User: What chemical problem does this site on the UPF0033 domain-containing protein pose for a 72-residue minibinder?

Target: MKYNLNVKHLFCPMSVIRLSEMIKKIKINDTIEILTTDTGVLHDISAWCKVHGHQVILVNQKTNEIIIFVEKTG

Starting binder: SRIRRAIRRFRANLRLQYETVEFSPGERRQLRALIEALDGAPDTLEAQRRAWASALPDIPVEHFERALRRLQ

Predicted complex (target, then binder):
């Protein structure tokens, strides 16, 4: 199953909180496409996923936005 | 001090987002818990770190520390 998460313009820890709440609702191997405009959010999400055993599969960086693909793996 | 100012700025930003952004009930509970924990703790890094860990056990305190560095 694929999910979308918009965390544009959120400060720490709001983007990670939003991700953590979605992770609770989805199944192992489901994926989340996370939309942000801030590389700091990319770092926050990557660090959180590493600690919790989830995988950042792909990062698409466009002119004014970043799409982070995360898979629930644990 | 610089760290104390960063703590106050972080808490101000947190409140502003809580008041202006639409969050789910679960997200609001976590944010409210964090706001209340930080407000109830002394403005020292050690006390704020403990308050963070208490309010958000699933989000390592390193996220807080990184955010504070960006505000200094």
């Amino acid at each position: 199953m694929k999910y979308n998460l918009n965390v544009k313009h959120l400060f720490c820890p709001m983007s990670v909180i939003r991700l953590s709440e979605m992770i609770k609702k989805i199944k192992i191997n489901d994926t989340i496409e996370i939309l942000t405009t801030d590389t700091g959010v990319l770092h926050d999400i990557s660090a959180w996923c590493k600690v919790h055993g989830h995988q950042v599969i792909l990062v698409n960086q466009k002119t004014n936005e970043i799409i982070i693909f995360v898979e629930k793996t644990g | 001090s610089r760290i104390r100012r960063a703590i106050r700025r972080f808490r101000a930003n947190l409140r502003l987002q809580y008041e202006t952004v639409e969050f789910s009930p679960g997200e609001r509970r976590q944010l409210r818990a964090l706001i209340e924990a930080l407000d109830g703790a002394p403005d020292t890094l050690e006390a704020q770190r403990r308050a963070w860990a208490s309010a958000l056990p699933d989000i390592p305190v390193e996220h807080f520390e990184r955010a504070l560095r960006r505000l200094q």

Expert: The site spans helices and loops where nonpolar side chains lie among charges of both signs, so a binder must cover greasy surface while accommodating polar neighbours. All structures and binding effects here are predictions; none of these binders has been made or assayed.

User: What does R66N do to the starting binder?

Expert: In helix 4, R66 forms a salt bridge with target D44. The edit gives a predicted loss. Asparagine holds no lasting contact, probably because it is short and neutral, and the binder also loses contacts with target H9 and L10. The starting design remains the parent, the best so far, on which each mutant is built.

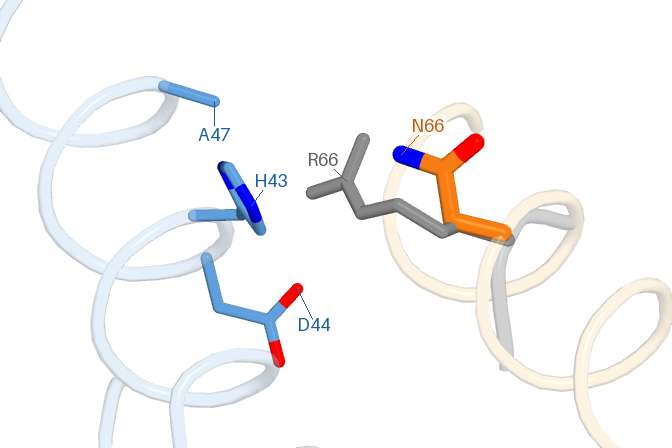
R66N near target H43, D44 and A47, with the old side chain gray, the new one orange and target residues blue. In every panel, a dashed line is a polar contact in that particular model; the text follows the consensus of the predictions, so the two can differ.

User: What about F23A+G26E+H63W?

Expert: Loop residue F23 lies against target L10, M14 and R18, G26 in helix 2 grazes target E21, and H63 in helix 4 meets target D44 and W48. The predicted loss is large. No reliable bound arrangement emerges, and no single edit can be blamed.

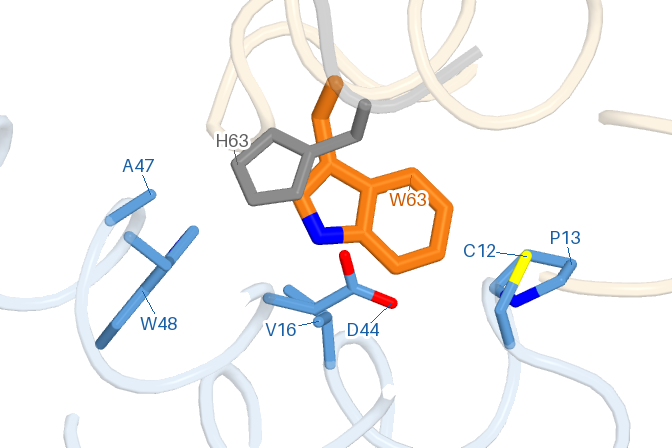
H63W among target residues including P13, D44 and W48.

User: And Q30R?

Expert: From helix 2, Q30 touches target I17 and hydrogen-bonds to target E21. A predicted gain makes this mutant the parent. Arginine keeps the I17 contact, hydrogen-bonds to target S20 and forms a salt bridge with E21, which apparently outweighs having the target's positive K24 nearby.

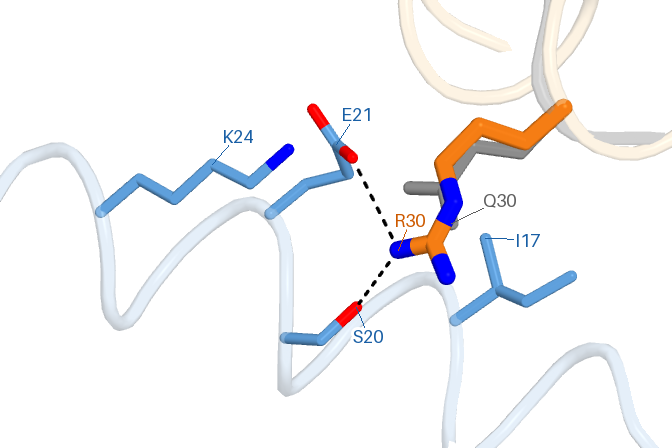
Q30R beside target I17, S20, E21 and K24.

User: How does R70D fare?

Expert: R70, in helix 4, only brushes target G40. Predicted binding is essentially unchanged, so the parent stays. Aspartate finds no stable partner, and there seems to be little contact to lose.

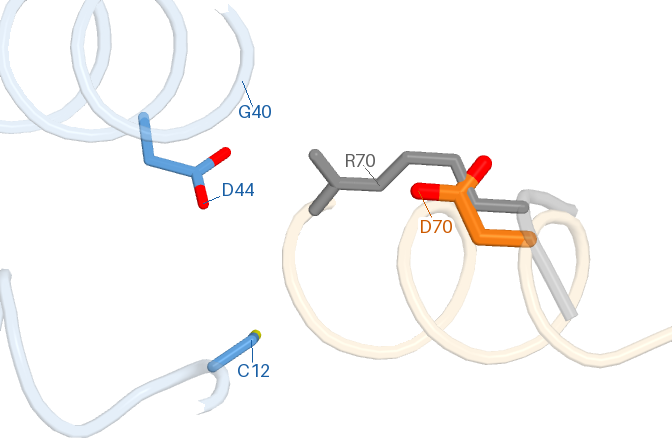
R70D near target C12, G40 and D44.

User: What happens with E22H+R66K+R70N?

Expert: The loop backbone at E22 hydrogen-bonds to target R18, R66 engages target H43 and D44, and R70 skims target G40. The mutant is predicted to be about level with the parent and is not kept. H22 retains the backbone bond, K66 pairs with D44 and bonds to the G40 backbone, and N70 makes no persistent contact. The preserved interactions may explain the tie.

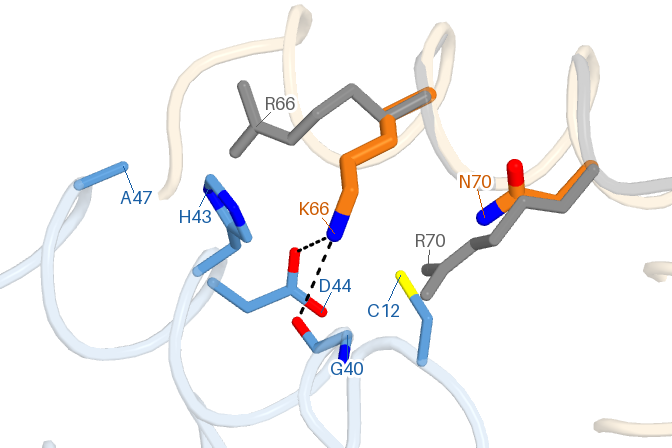
R66K+R70N with target residues including G40, H43 and D44.

User: What does E27Q do?

Expert: E27 in helix 2 rests against target I17, R18 and E21, forming a salt bridge with R18. A large predicted loss follows. Glutamine keeps the packing and hydrogen-bonds to E21, but the R18 bridge disappears, as does the one from binder R30 to E21. The negative charge probably matters here.

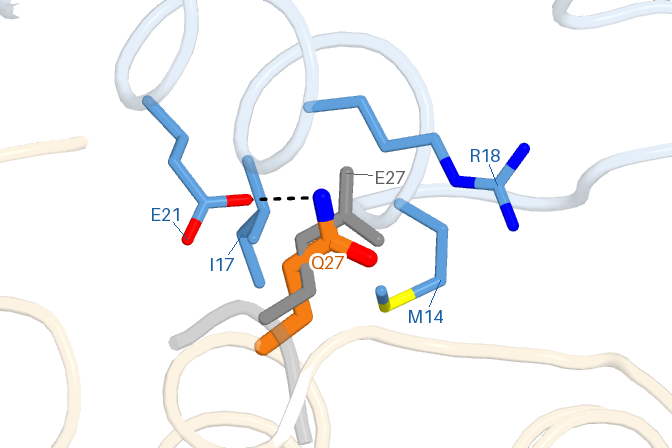
E27Q beside target M14, I17, R18 and E21.

User: And L31F?

Expert: L31, also in helix 2, contacts target M14. This one is a predicted loss. Phenylalanine still touches M14, so the contacts offer no clear explanation, though a bulky ring may fit less well.

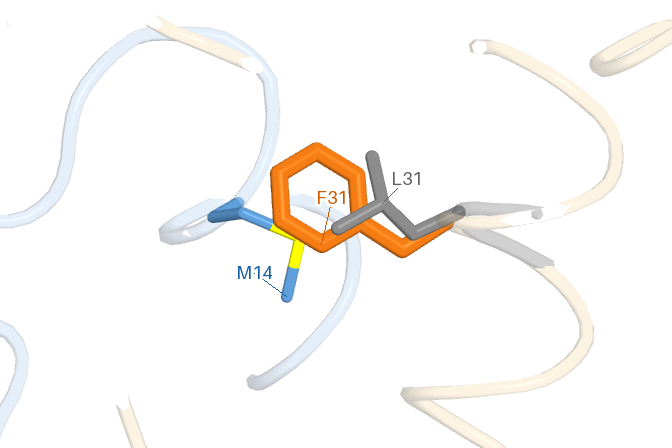
L31F next to target M14.

User: How about R30D?

Expert: The parent's R30 reaches target I17, S20 and E21. Replacing it brings a predicted loss. Aspartate gives up those interactions and puts a negative charge near E21, which likely repels it.

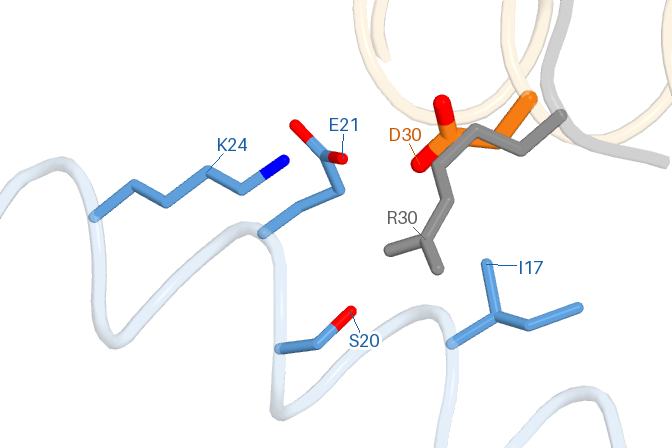
R30D with target I17, S20, E21 and K24.

User: And R30K?

Expert: The edit replaces the same arginine, with its packing, hydrogen bond and salt bridge. Again the prediction is a loss. Lysine keeps all those partners, so contacts alone do not explain it; arginine's broad guanidinium group may offer better bonding geometry.

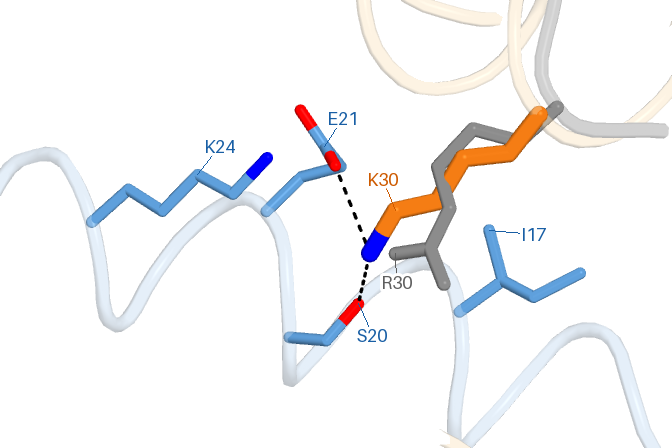
R30K with target I17, S20, E21 and K24.

User: What comes of E27D?

Expert: Binder E27 pairs with target R18 while lying against target I17 and E21. Shortening it causes a large predicted loss. Aspartate still touches I17, but misses R18 and sits near the negative E21, suggesting that reach matters along with charge.

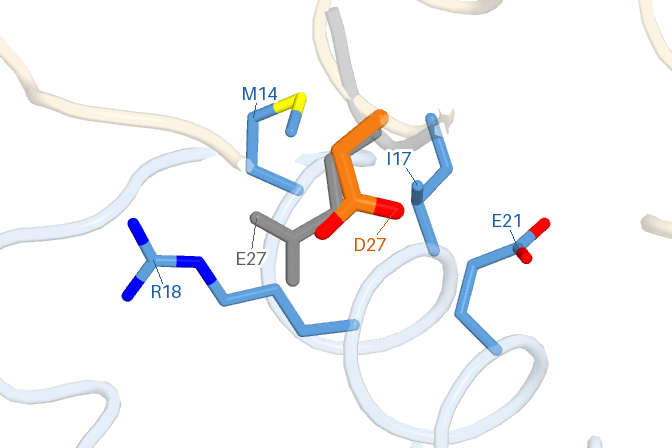
E27D near target M14, I17, R18 and E21.

User: What about F23L?

Expert: In this parent, F23 touches target L10 and M14. The result is a predicted gain, and L23 joins R30 in the parent. Leucine contacts only M14, while binder V21 picks up L10. The smaller side chain may let the loop settle better, although that V21 contact also appears in losing mutants.

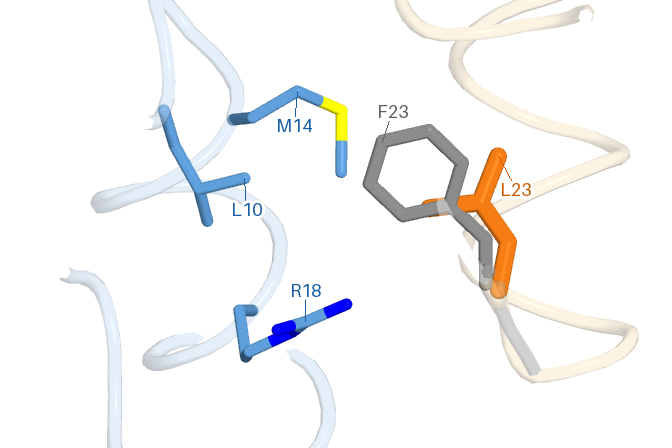
F23L beside target L10, M14 and R18.

User: How does N13V+I59Y+R70N compare?

Expert: N13 in helix 1 touches target F11, loop residue I59 touches target V16, and R70 now has a salt bridge to target D38. Together the edits produce a large predicted loss. V13 keeps F11 and Y59 adds target P13, but the D38 bridge goes, binder L23 leaves target M14, and binder P60 leaves target V51. Crowding by tyrosine or the missing charge could contribute; their effects cannot be separated.

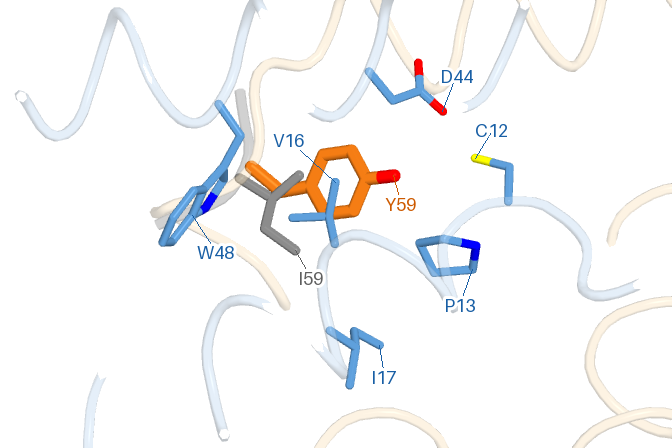
I59Y among target residues including P13, V16 and W48.

User: And E27K?

Expert: E27 still bridges to target R18, alongside target I17 and E21. Reversing its charge gives a large predicted loss. The complex cannot be modelled with confidence, plausibly because lysine replaces attraction to R18 with repulsion.

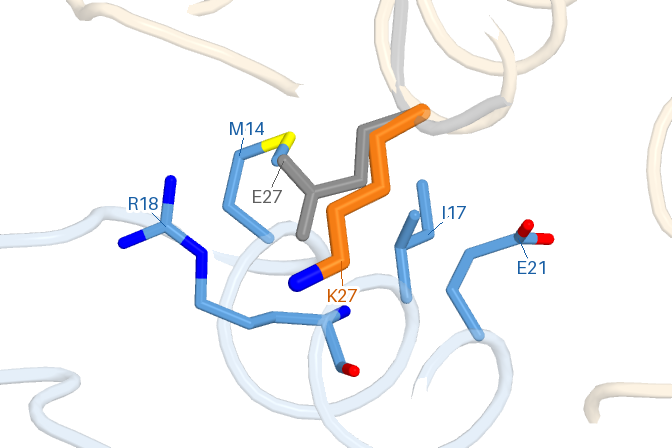
E27K laid onto the parent's pose, with target M14, I17, R18 and E21.

User: What does N13Q change?

Expert: N13 sits against target F11. Predicted binding hardly moves, and the parent stands. Glutamine touches the same ring, so its extra length seems to add nothing.

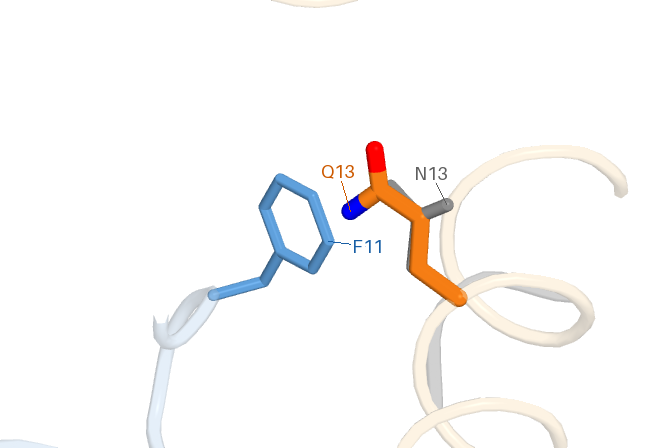
N13Q next to target F11.

User: What about D58H?

Expert: D58, in a loop, hydrogen-bonds through its backbone to target W48 and H52. The mutant shows a predicted loss. Only the H52 bond survives, perhaps because aspartate helps shape the loop to reach both.

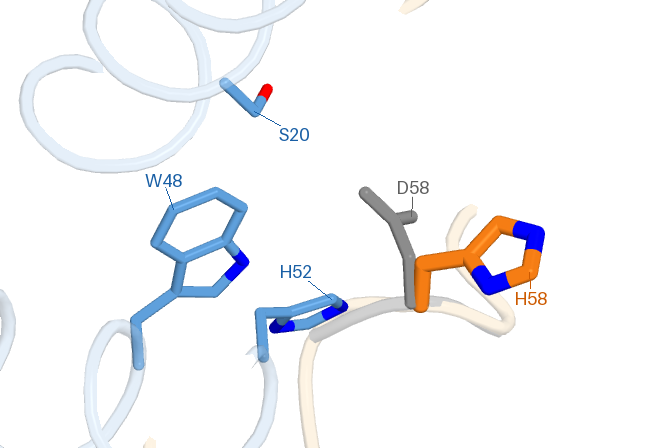
D58H near target S20, W48 and H52.

User: How does L31A+W52F+H63I fare?

Expert: L31 contacts target M14, W52 in helix 3 contacts target P13, and H63 lies against target D44 and W48. This combination yields a predicted gain and becomes the parent. A31 and F52 keep their partners, while I63 meets target D44 and A47. Binder P60 gains target W48 and binder Q17 gains target L10, though binder L56 leaves P13. Smaller side chains may seat the binder better, but none of the edits earns individual credit.

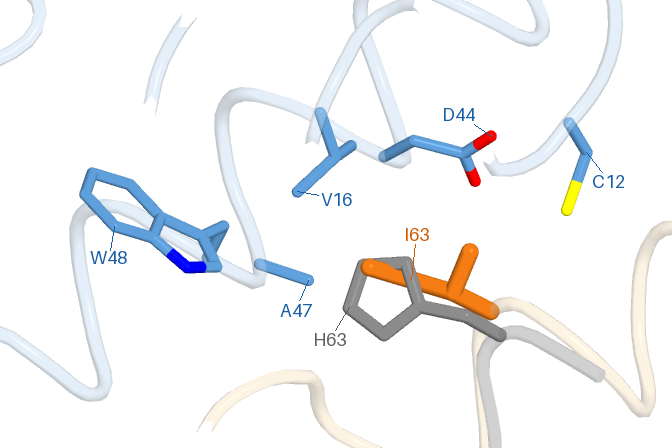
H63I among target residues including D44, A47 and W48.

User: And A31M?

Expert: A31 touches target M14. Neither a clear gain nor a loss is predicted, so alanine stays. Methionine reaches target I17 as well, but the added contact may be offset by the cost of ordering a flexible chain.

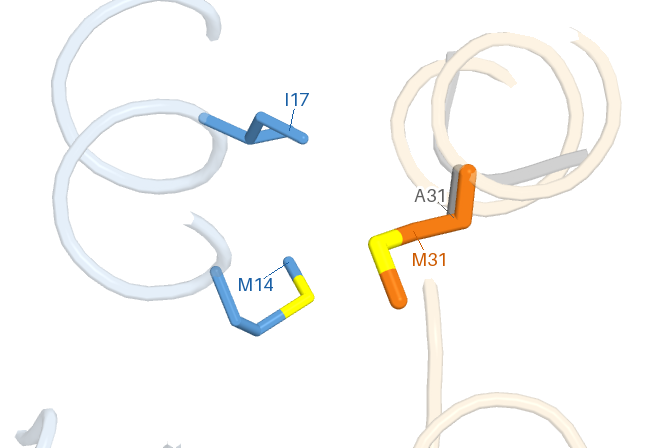
A31M beside target M14 and I17.

User: What about A31F?

Expert: The same alanine against target M14 is replaced, this time with a predicted loss. Phenylalanine keeps M14, but binder R30 loses target I17 and binder I63 loses target A47. As with L31F, the rigid ring may be awkward to accommodate.

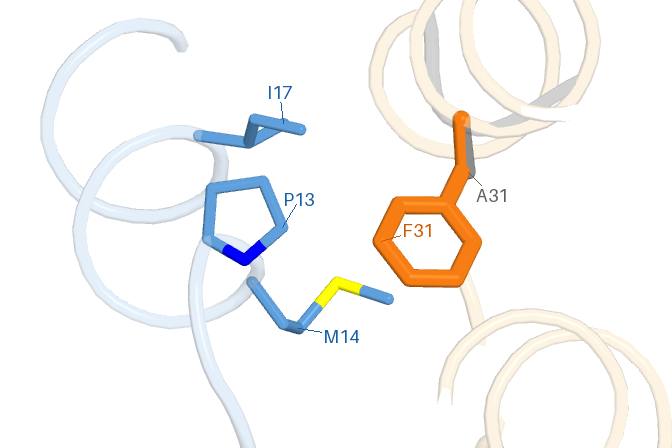
A31F near target P13, M14 and I17.

User: What does E22G do?

Expert: E22 bonds to target R18 through its backbone. Predicted binding stays about the same, and the parent is retained. Glycine makes that bond too, which suggests the side chain contributes little.

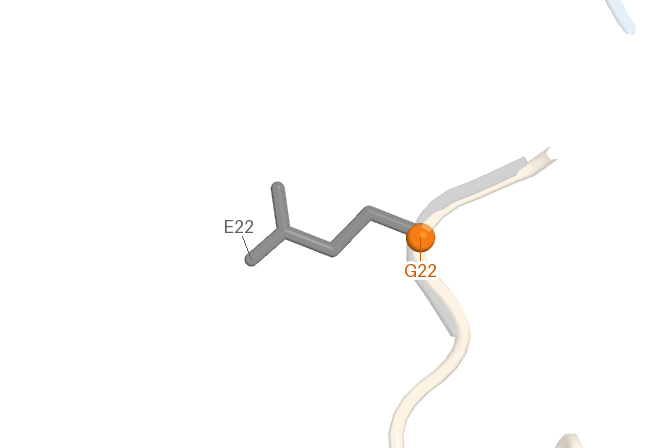
E22G, with no target residue close enough to be drawn.

User: Which design comes out best overall?

Expert: The current parent, F23L+Q30R+L31A+W52F+H63I, has a large predicted gain over the start and a confidently modelled interface.

Final binder: SRIRRAIRRFRANLRLQYETVELSPGERRRARALIEALDGAPDTLEAQRRAFASALPDIPVEIFERALRRLQ

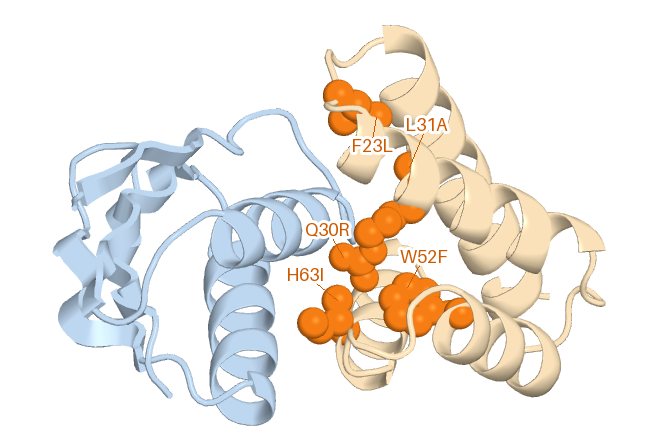
The final complex, with the target pale blue, the binder pale orange and side chains that differ from the start as orange spheres.

User: So what does this target want from a binder?

Expert: The predictions most clearly favor glutamate at binder position 27, with the charge and reach for target R18, and arginine at 30 for target S20 and E21. They also favor a positive residue at 66 facing target D44, and aspartate over histidine at 58, whose backbone meets target W48 and H52.

Against target M14, they favor leucine at binder position 23 and a nonaromatic, nonpolar residue at 31. Binder F52 on target P13 and binder I63 by target A47 are supported only in combination with A31. Binder positions 13 and 22 appear more tolerant. The changes to avoid are shortening, neutralizing or reversing the charge of binder E27, placing aspartate or lysine at 30, and putting phenylalanine at 31.